Q: A tyrosine at the end of a strand is the landmark of this site on a bacterial thioesterase, and a 68-residue minibinder is built around it. What holds the two together at the start?
Target sequence: MDTGTAQMKIDYSKIVKKEFDFIRSINSRWRDMDVIGHINNETLLSYFEDVRVKYFSSLGFNINSSNVSKSVILAGMKIDYLLQANYPDNYEVGCRIIRVGNKSFDLLSVIFKEGSDRPVVGGVFSIVCFDYIEQKTILVPNNVRGYLNPL
Starting binder: DDDDDDDDAGGVVITASAVAKFPFKGPDGEAEVREFRIEVNISYPDPDAERLAEQAIRTALRHFGRFL

Co-folded model of the target and the binder:
């Protein structure tokens, strides 16, 4: 139980957009659709990534290069595909820090249908703060700790 | 038009997980191992749910080690 703290179960029925401090819109495209008419899983992960990169940059992380001192490593993910995503639909992707440790934090990101609090896909991303020049983990920056908004 | 089978109490139809372990070079050249842990849960009924779970794991693995 205690060794699986990164495996927390999210109650998506209680998740609402207004609790996310960073939200961006994504419009689905014809090219995102698989042969059966759904947005494929790779594209859904790219939606998460596109918004997550912007969020981390806004927090002051260096994410454009491998030779930087204040950056991150993605160390794991737990993805919950709750509903099938379809084209043509528009989505809003939210980012929220739900846990902060000494050198790591957990990001909850949720893809919502536009104009709705209905989650379509949710993900918890395990993030390790890392110095690529020194090749070692670093403490979570103090400003990042201030964004902690636990479930 | 037959009866529906929507009695999933937890909503999760399929769970799949994987751990990828990769060697990395440390600051003084020593070998280290890093893990990338993936869990995927699919909560909607689908005749191809096993295939979808496999696809989701493979897709998630392509994101390991990326800057984010």

A: Everything discussed here, structures and outcomes alike, is computed; nothing has been measured. The landmark is target Y81, modelled against binder V40, I42, S43, Y44 and A56. It ends the target strand V72–Y81, which the binder's second strand pairs with through backbone hydrogen bonds from R37, E39, N41 and S43. Beside it, the binder's helix lies over M77 and a target helix carrying E42, L45 and E49. This starting design is the first template.

Q: Trial 1 makes four replacements: D6→I, E35→R, Q55→R and L68→V. What do the old residues do?

A: Very little: E35 grazes target A75, and the other three have no steady contact. Predicted binding is weaker with the set, so the template stays. The model settles on no reliable arrangement, so the contacts can't explain the drop or assign it to one replacement.

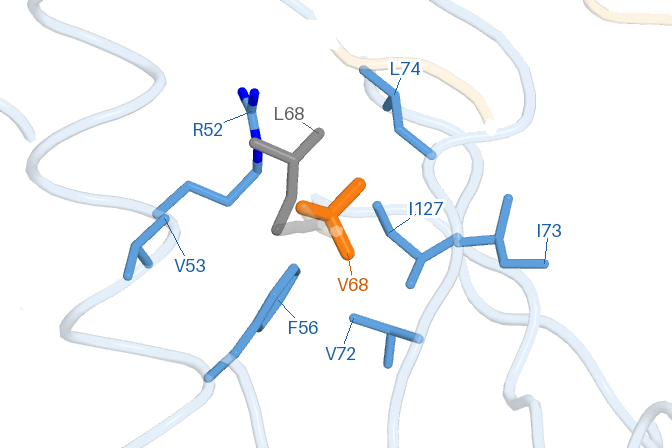
Close-up of L68→V, with the old side chain in gray, the new one in orange and target residues, including R52, V53 and I73, in blue. Each close-up shows one of several predicted models, with close polar atoms joined by dashes; the description keeps to bonds found in a majority of the models.

Q: Trial 2 pairs I42→N with R66→Q. The old I42 rests against target Y81, and R66 forms a salt bridge with target E49. What follows?

A: Predicted affinity is lower, and the template is kept. The new contacts can't be read with confidence. A likely reason is that N42 is less greasy beside the Y81 ring while Q66 has no charge to offer E49, though the pair can't be separated.

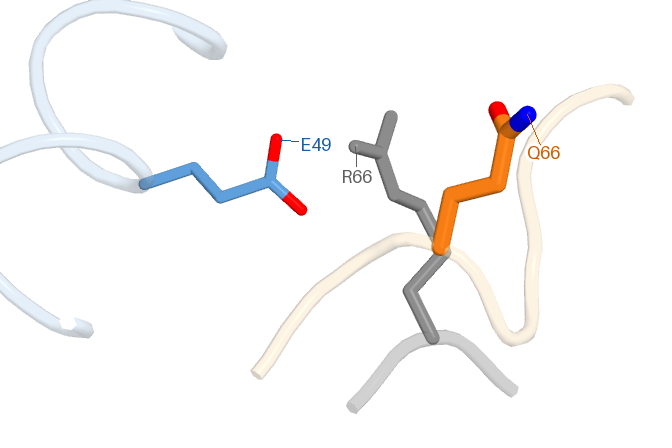
Close-up of R66→Q near target E49.

Q: Trial 3 combines F36→I and V40→Y. F36 covers target L74, A75, G76 and M77; V40 sits against target Y81. How does the pair fare?

A: It is predicted to be very harmful, and neither replacement is carried forward. With no dependable pose, the cause stays open. One inference is size: I36 covers less of the strand than phenylalanine, and Y40 is much bulkier than valine.

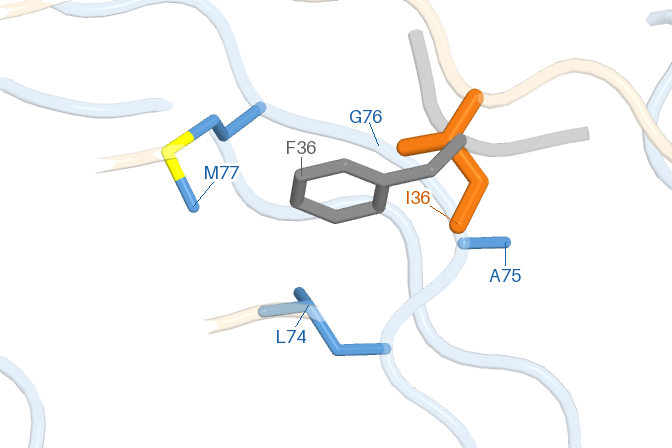
Close-up of F36→I with target L74, A75, G76 and M77.

Q: Trial 4 tests P27→E and L68→I. P27 touches target Q135, while L68 has no steady partner. Does the prediction move?

A: Hardly at all; the pair is predicted to be harmless, and the template remains. E27 swaps Q135 for a salt bridge with target K103, as opposite charges allow. I68 still has no steady contact, and binder F64 now reaches target L74.

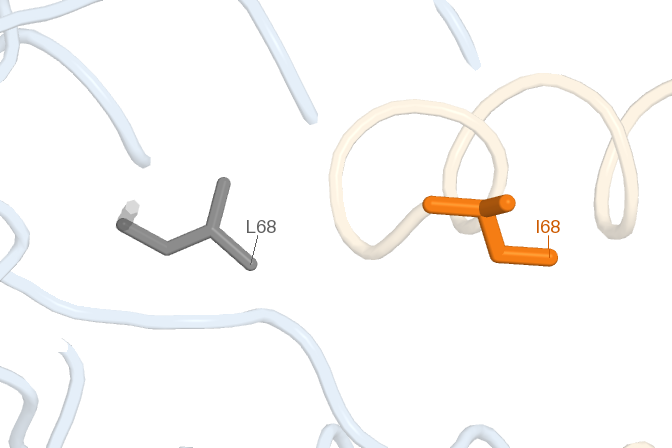
Close-up of L68→I, with the old binder laid onto the new pose and no target residue close enough to be drawn.

Q: Trial 5 brings R34→V and Y44→N. R34 lies against target F130, and Y44 against target Y81, L82, L83 and Q84. What happens?

A: Predicted binding is about unchanged, so the template stays. V34 and N44 keep only light contacts, and P27 loses Q135. Binder F24, however, now meets target I73 and F130, and K25 hydrogen-bonds to the backbone of target E134. These gains may offset the losses.

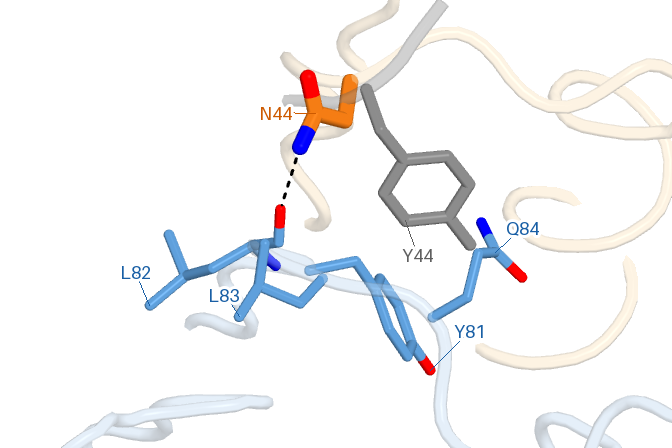
Close-up of Y44→N with target Y81, L82, L83 and Q84.

Q: Trial 6 has P27→M, N41→E, D46→N and L52→V. P27 touches target Q135; N41 pairs with the backbone of I79 and Y81 and hydrogen-bonds to D80; D46 hydrogen-bonds to Q84; L52 grazes target N41. And the result?

A: Predicted binding is weaker, and the template is unchanged. The model gives no trustworthy new contacts. E41 would bring a negative charge towards negative D80, a plausible problem, but four replacements arrive together and none can be singled out.

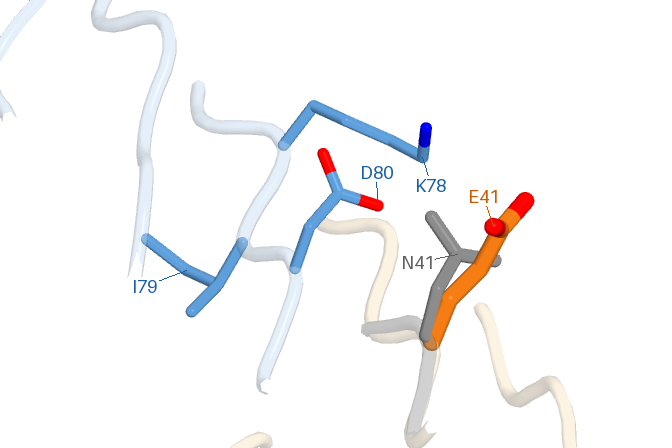
Close-up of N41→E with target K78, I79 and D80.

Q: Trial 7 reverses the charge at that position: N41→R, alongside I38→Y. The old I38 rests on target M77, and N41 has the same partners as before. Does a positive charge suit D80?

A: Not in this pairing: predicted affinity is lower, and the template stands. Again the pose is too uncertain to read. Since R41 is opposite in charge to D80, charge alone doesn't account for both trials. Both new side chains are larger than the old ones, so crowding is possible.

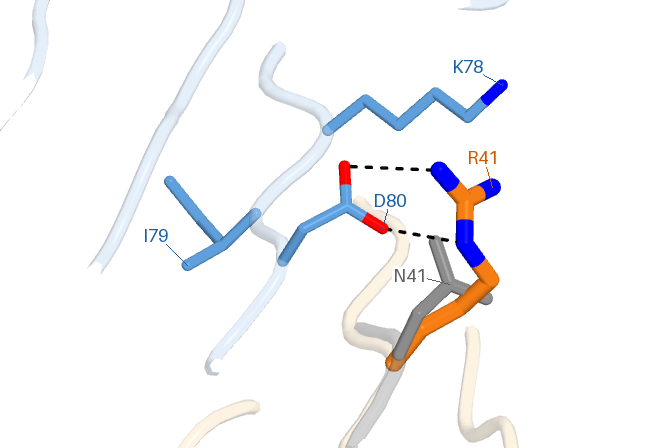
Close-up of N41→R with target K78, I79 and D80.

Q: Trial 8 groups G26→L, I38→V, F67→G and L68→V. I38 touches target M77, F67 lightly meets E49, I63 and Y132, and the other two lack steady contacts. How does this set do?

A: Predicted binding is stronger, and all four replacements enter the template. V38 keeps M77, and L26 brushes Q135. V68 now touches target E49, V53 and I63, and its backbone hydrogen-bonds to R52. Elsewhere, R34 hydrogen-bonds to Q135 and Y44 to target N41. Removing the bulky F67 side chain may give the chain end room to settle, but the credit belongs to the set.

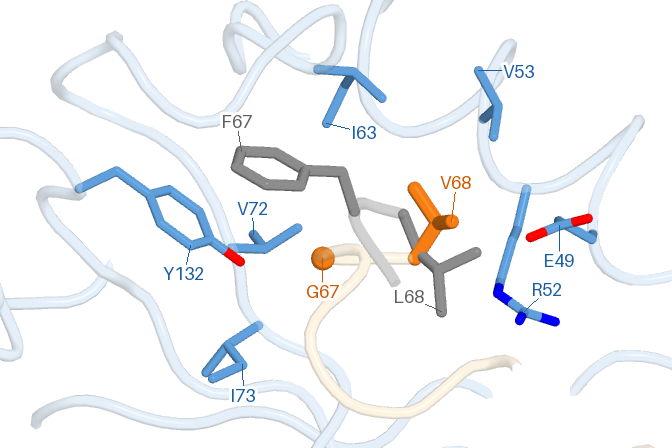
Close-up of L68→V and F67→G with target residues including E49, R52, V53 and I63.

Q: Trial 9 replaces R34→A, T59→F, A60→H and G65→L. R34 touches F130 and hydrogen-bonds to Q135; T59 hydrogen-bonds to E42 and also meets L45; A60 sits on M77; G65 touches nothing steadily. What now?

A: Predicted binding is weaker, so the template from trial 8 remains. A34 loses its partners. F59 spreads over E42, L45, S46 and E49 without the hydrogen bond, and H60 trades M77 for L74, including its backbone. L65 stays idle. The whole pose shifts, perhaps because the larger helix side chains need more space.

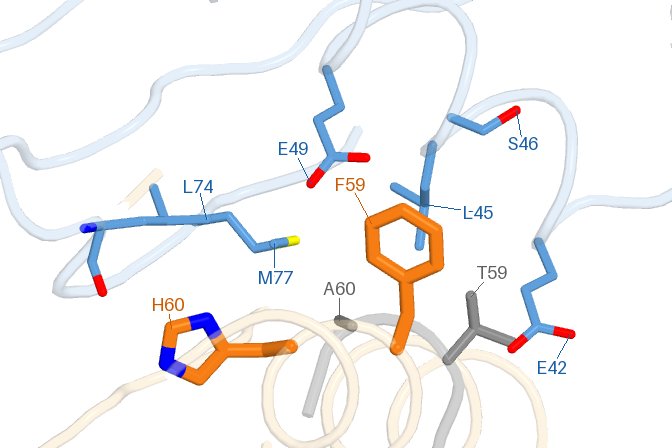
Close-up of T59→F and A60→H with target residues including E42, L45, L74 and M77.

Q: Trial 10 trims two side chains, V38→A and R66→A. V38 rests on target M77, and R66 forms the salt bridge with E49. What does trimming do?

A: Predicted affinity is lower, and the template keeps both old residues. A38 only grazes M77, and A66 has no steady contact. Lost greasy surface and a lost charge pair are both reasonable explanations, but this trial can't weigh them separately.

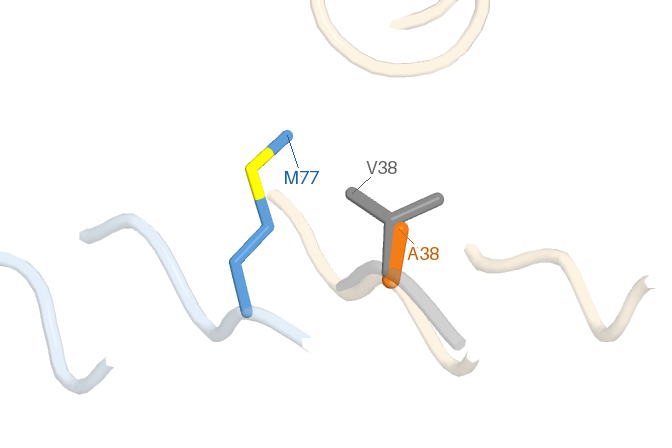
Close-up of V38→A with target M77.

Q: Trial 11 moves along the helix with Q55→R and H63→I. Q55 lightly meets target E42; H63 hydrogen-bonds to E49 and lies against it. Where does that lead?

A: To stronger predicted binding, and both replacements join the template. R55 forms a salt bridge with E42, where opposite charges fit. I63 gives up the hydrogen bond but touches L45 as well as E49. Binder F64 also reaches L74, G76 and M77, while F36 loses G76. The two replacements share the credit.

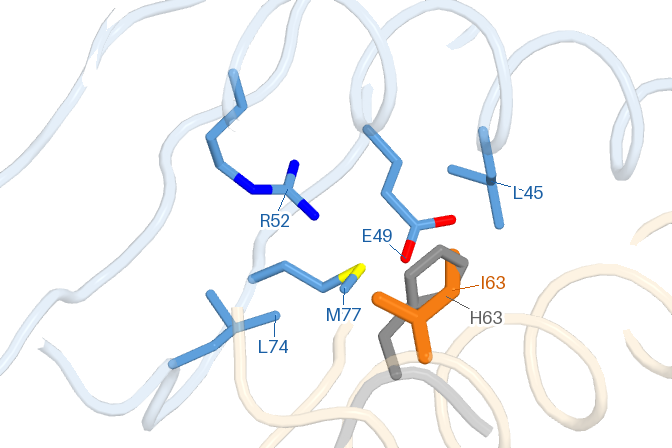
Close-up of H63→I with target residues including L45, E49 and M77.

Q: Trial 12 alters two charged residues, E39→M and R55→H. E39 pairs with the backbone of M77 and I79 and lies on K78; R55 holds E42 by a salt bridge. How much does this matter?

A: Predicted binding is much weaker, and the template is retained. M39 keeps the backbone pairing and the K78 contact, but it has no negative charge to place beside that lysine. H55 only skims E42, without the salt bridge. Lost charge complementarity fits both changes, though their shares are unknown.

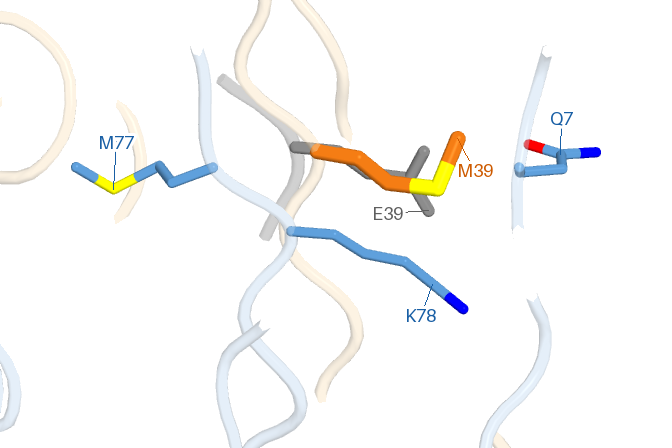
Close-up of E39→M with target Q7, M77 and K78.

Q: Trial 13 puts prolines in the loop: Y44→P and D46→P. Y44 hydrogen-bonds to target N41 and touches Y81, L83 and Q84; D46 hydrogen-bonds to Q84. Does the loop accept them?

A: The pair is predicted to be very harmful, and the template does not change. P44 just skims L82, and P46 has no steady partner. Proline can't replace the polar side-chain contacts made by tyrosine and aspartate, which probably contributes.

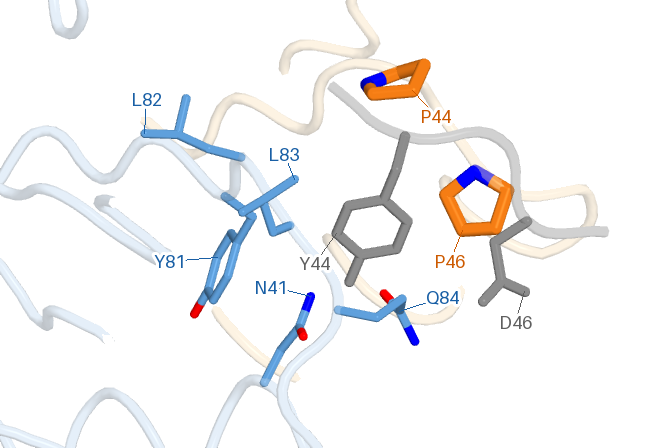
Close-up of Y44→P and D46→P with target residues including N41, Y81 and Q84.

Q: Trial 14 tries S43→A and L52→E. S43 pairs with Y81 through its backbone, and L52 grazes target N41. What changes?

A: Almost nothing in predicted binding; the template is left alone. A43 keeps the backbone bond, which doesn't need the serine side chain. E52 lies near target D34 and E42, which share its negative charge, but it also hydrogen-bonds to the backbone of target N41. Those effects may cancel.

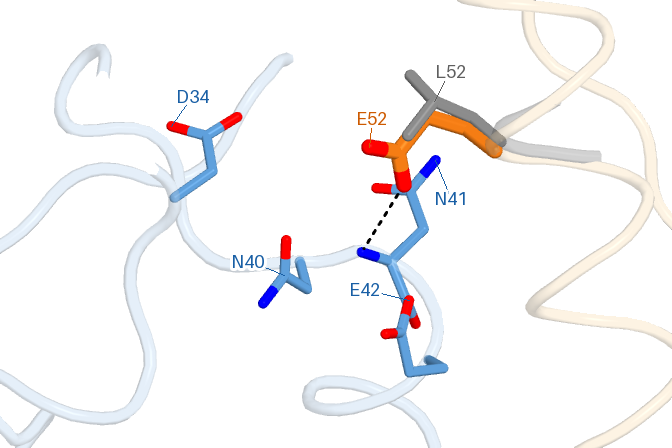
Close-up of L52→E with target D34, N40, N41 and E42.

Q: Trial 15 combines P27→D, N41→I, Y44→M and A60→E. P27 touches E134 and Q135; binder N41 pairs with I79 and Y81 and hydrogen-bonds to D80; Y44 has the partners just described; A60 sits on M77. What is the verdict?

A: Predicted affinity is far lower, so none of the four is kept. I41 retains its backbone pairing but loses the hydrogen bond to D80, and M44 loses Y81 and target N41. D27 gains a backbone bond to T137, and E60 a salt bridge with R52. The pose shifts. Greasy side chains replacing polar partners may explain part of the loss.

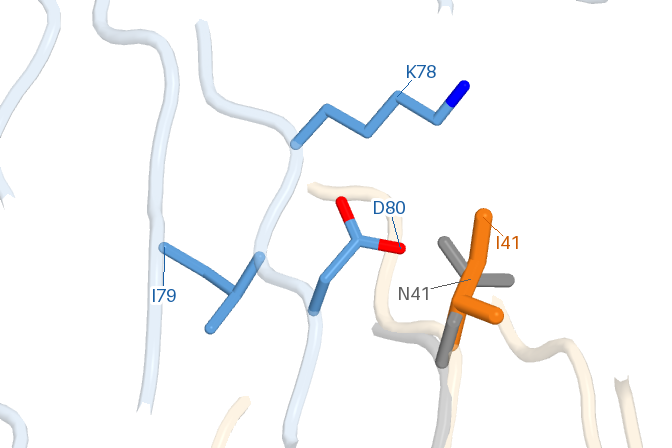
Close-up of N41→I with target K78, I79 and D80.

Q: Trial 16 makes L26→F, R34→Q, I42→P and I63→F. L26 brushes Q135, R34 touches F130, I42 rests on Y81, and I63 meets L45 and E49. How does the model respond?

A: With much weaker predicted binding; the template stays put. F26 gains I73, F130 and T137, and F63 keeps L45 and E49, so those contacts don't explain the fall. Q34 and P42 lose theirs, and the pose shifts. Proline fits poorly within a paired strand, so P42 is a plausible contributor.

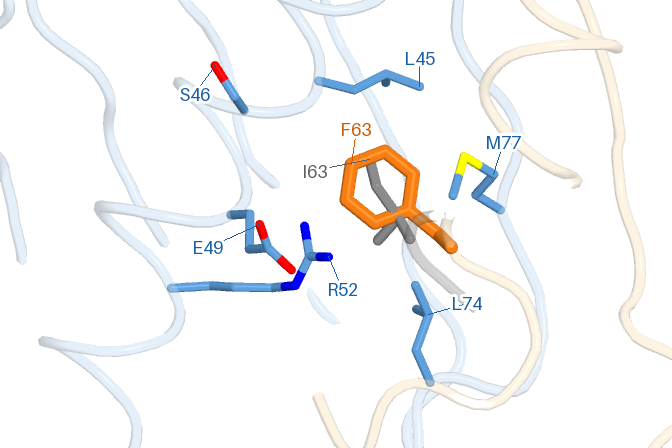
Close-up of I63→F with target residues including L45, E49 and M77.

Q: Trial 17 joins E30→R and F64→A. E30 has no steady target contact, while F64 covers L74, G76 and M77. What does the prediction say?

A: Predicted binding is stronger, and both replacements are carried forward. R30 still touches nothing steadily, and A64 gives up its contacts. Binder F36 regains G76 and M77, perhaps because the smaller alanine leaves it room. The pair isn't separated, so E30→R may matter in a way the contacts don't show.

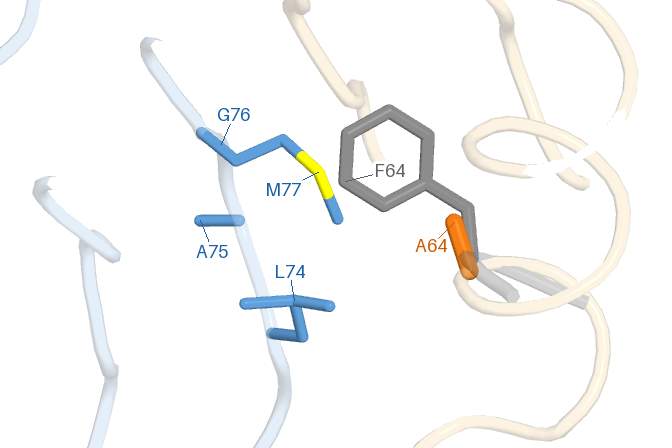
Close-up of F64→A with target L74, A75, G76 and M77.

Q: Which design leads after all the trials?

A: The template from trial 17, with predicted binding far stronger than the start. It carries G26→L, E30→R, I38→V, Q55→R, H63→I, F64→A, F67→G and L68→V.
Final binder: DDDDDDDDAGGVVITASAVAKFPFKLPDGRAEVREFRVEVNISYPDPDAERLAERAIRTALRIAGRGV

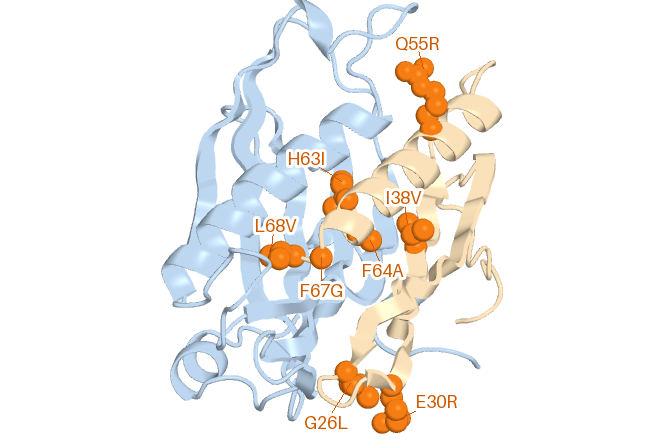
The whole final complex, with the target in pale blue, the binder in pale orange and the side chains that differ from the start as orange spheres.

Q: What does this target want from a binder?

A: The predictions favor a strand that pairs with target L74–Y81 and a helix that covers M77, L45 and the acidic pair E42 and E49. On the strand, they favor phenylalanine at 36, a mid-sized greasy residue at 38 (valine works; tyrosine and alanine appear only in weaker sets), and valine at 40. E39 suits K78. N41 suits D80: glutamate, arginine and isoleucine all fall in losing sets. At 42, a greasy residue facing Y81 looks safer than asparagine or proline.

On the helix, arginine at 55 and 66 matches E42 and E49, and isoleucine at 63 suits L45. Small residues look preferable at 59, 60 and 64, where bulk may disturb the fit. In the loop, prolines at 44 and 46 are best avoided, yet Y44→N is harmless beside R34→V, so the tyrosine isn't clearly essential. Position 68 depends on its surroundings: valine appears in both a losing and a winning set. Most replacements were tried in company, so these are leanings, not isolated effects.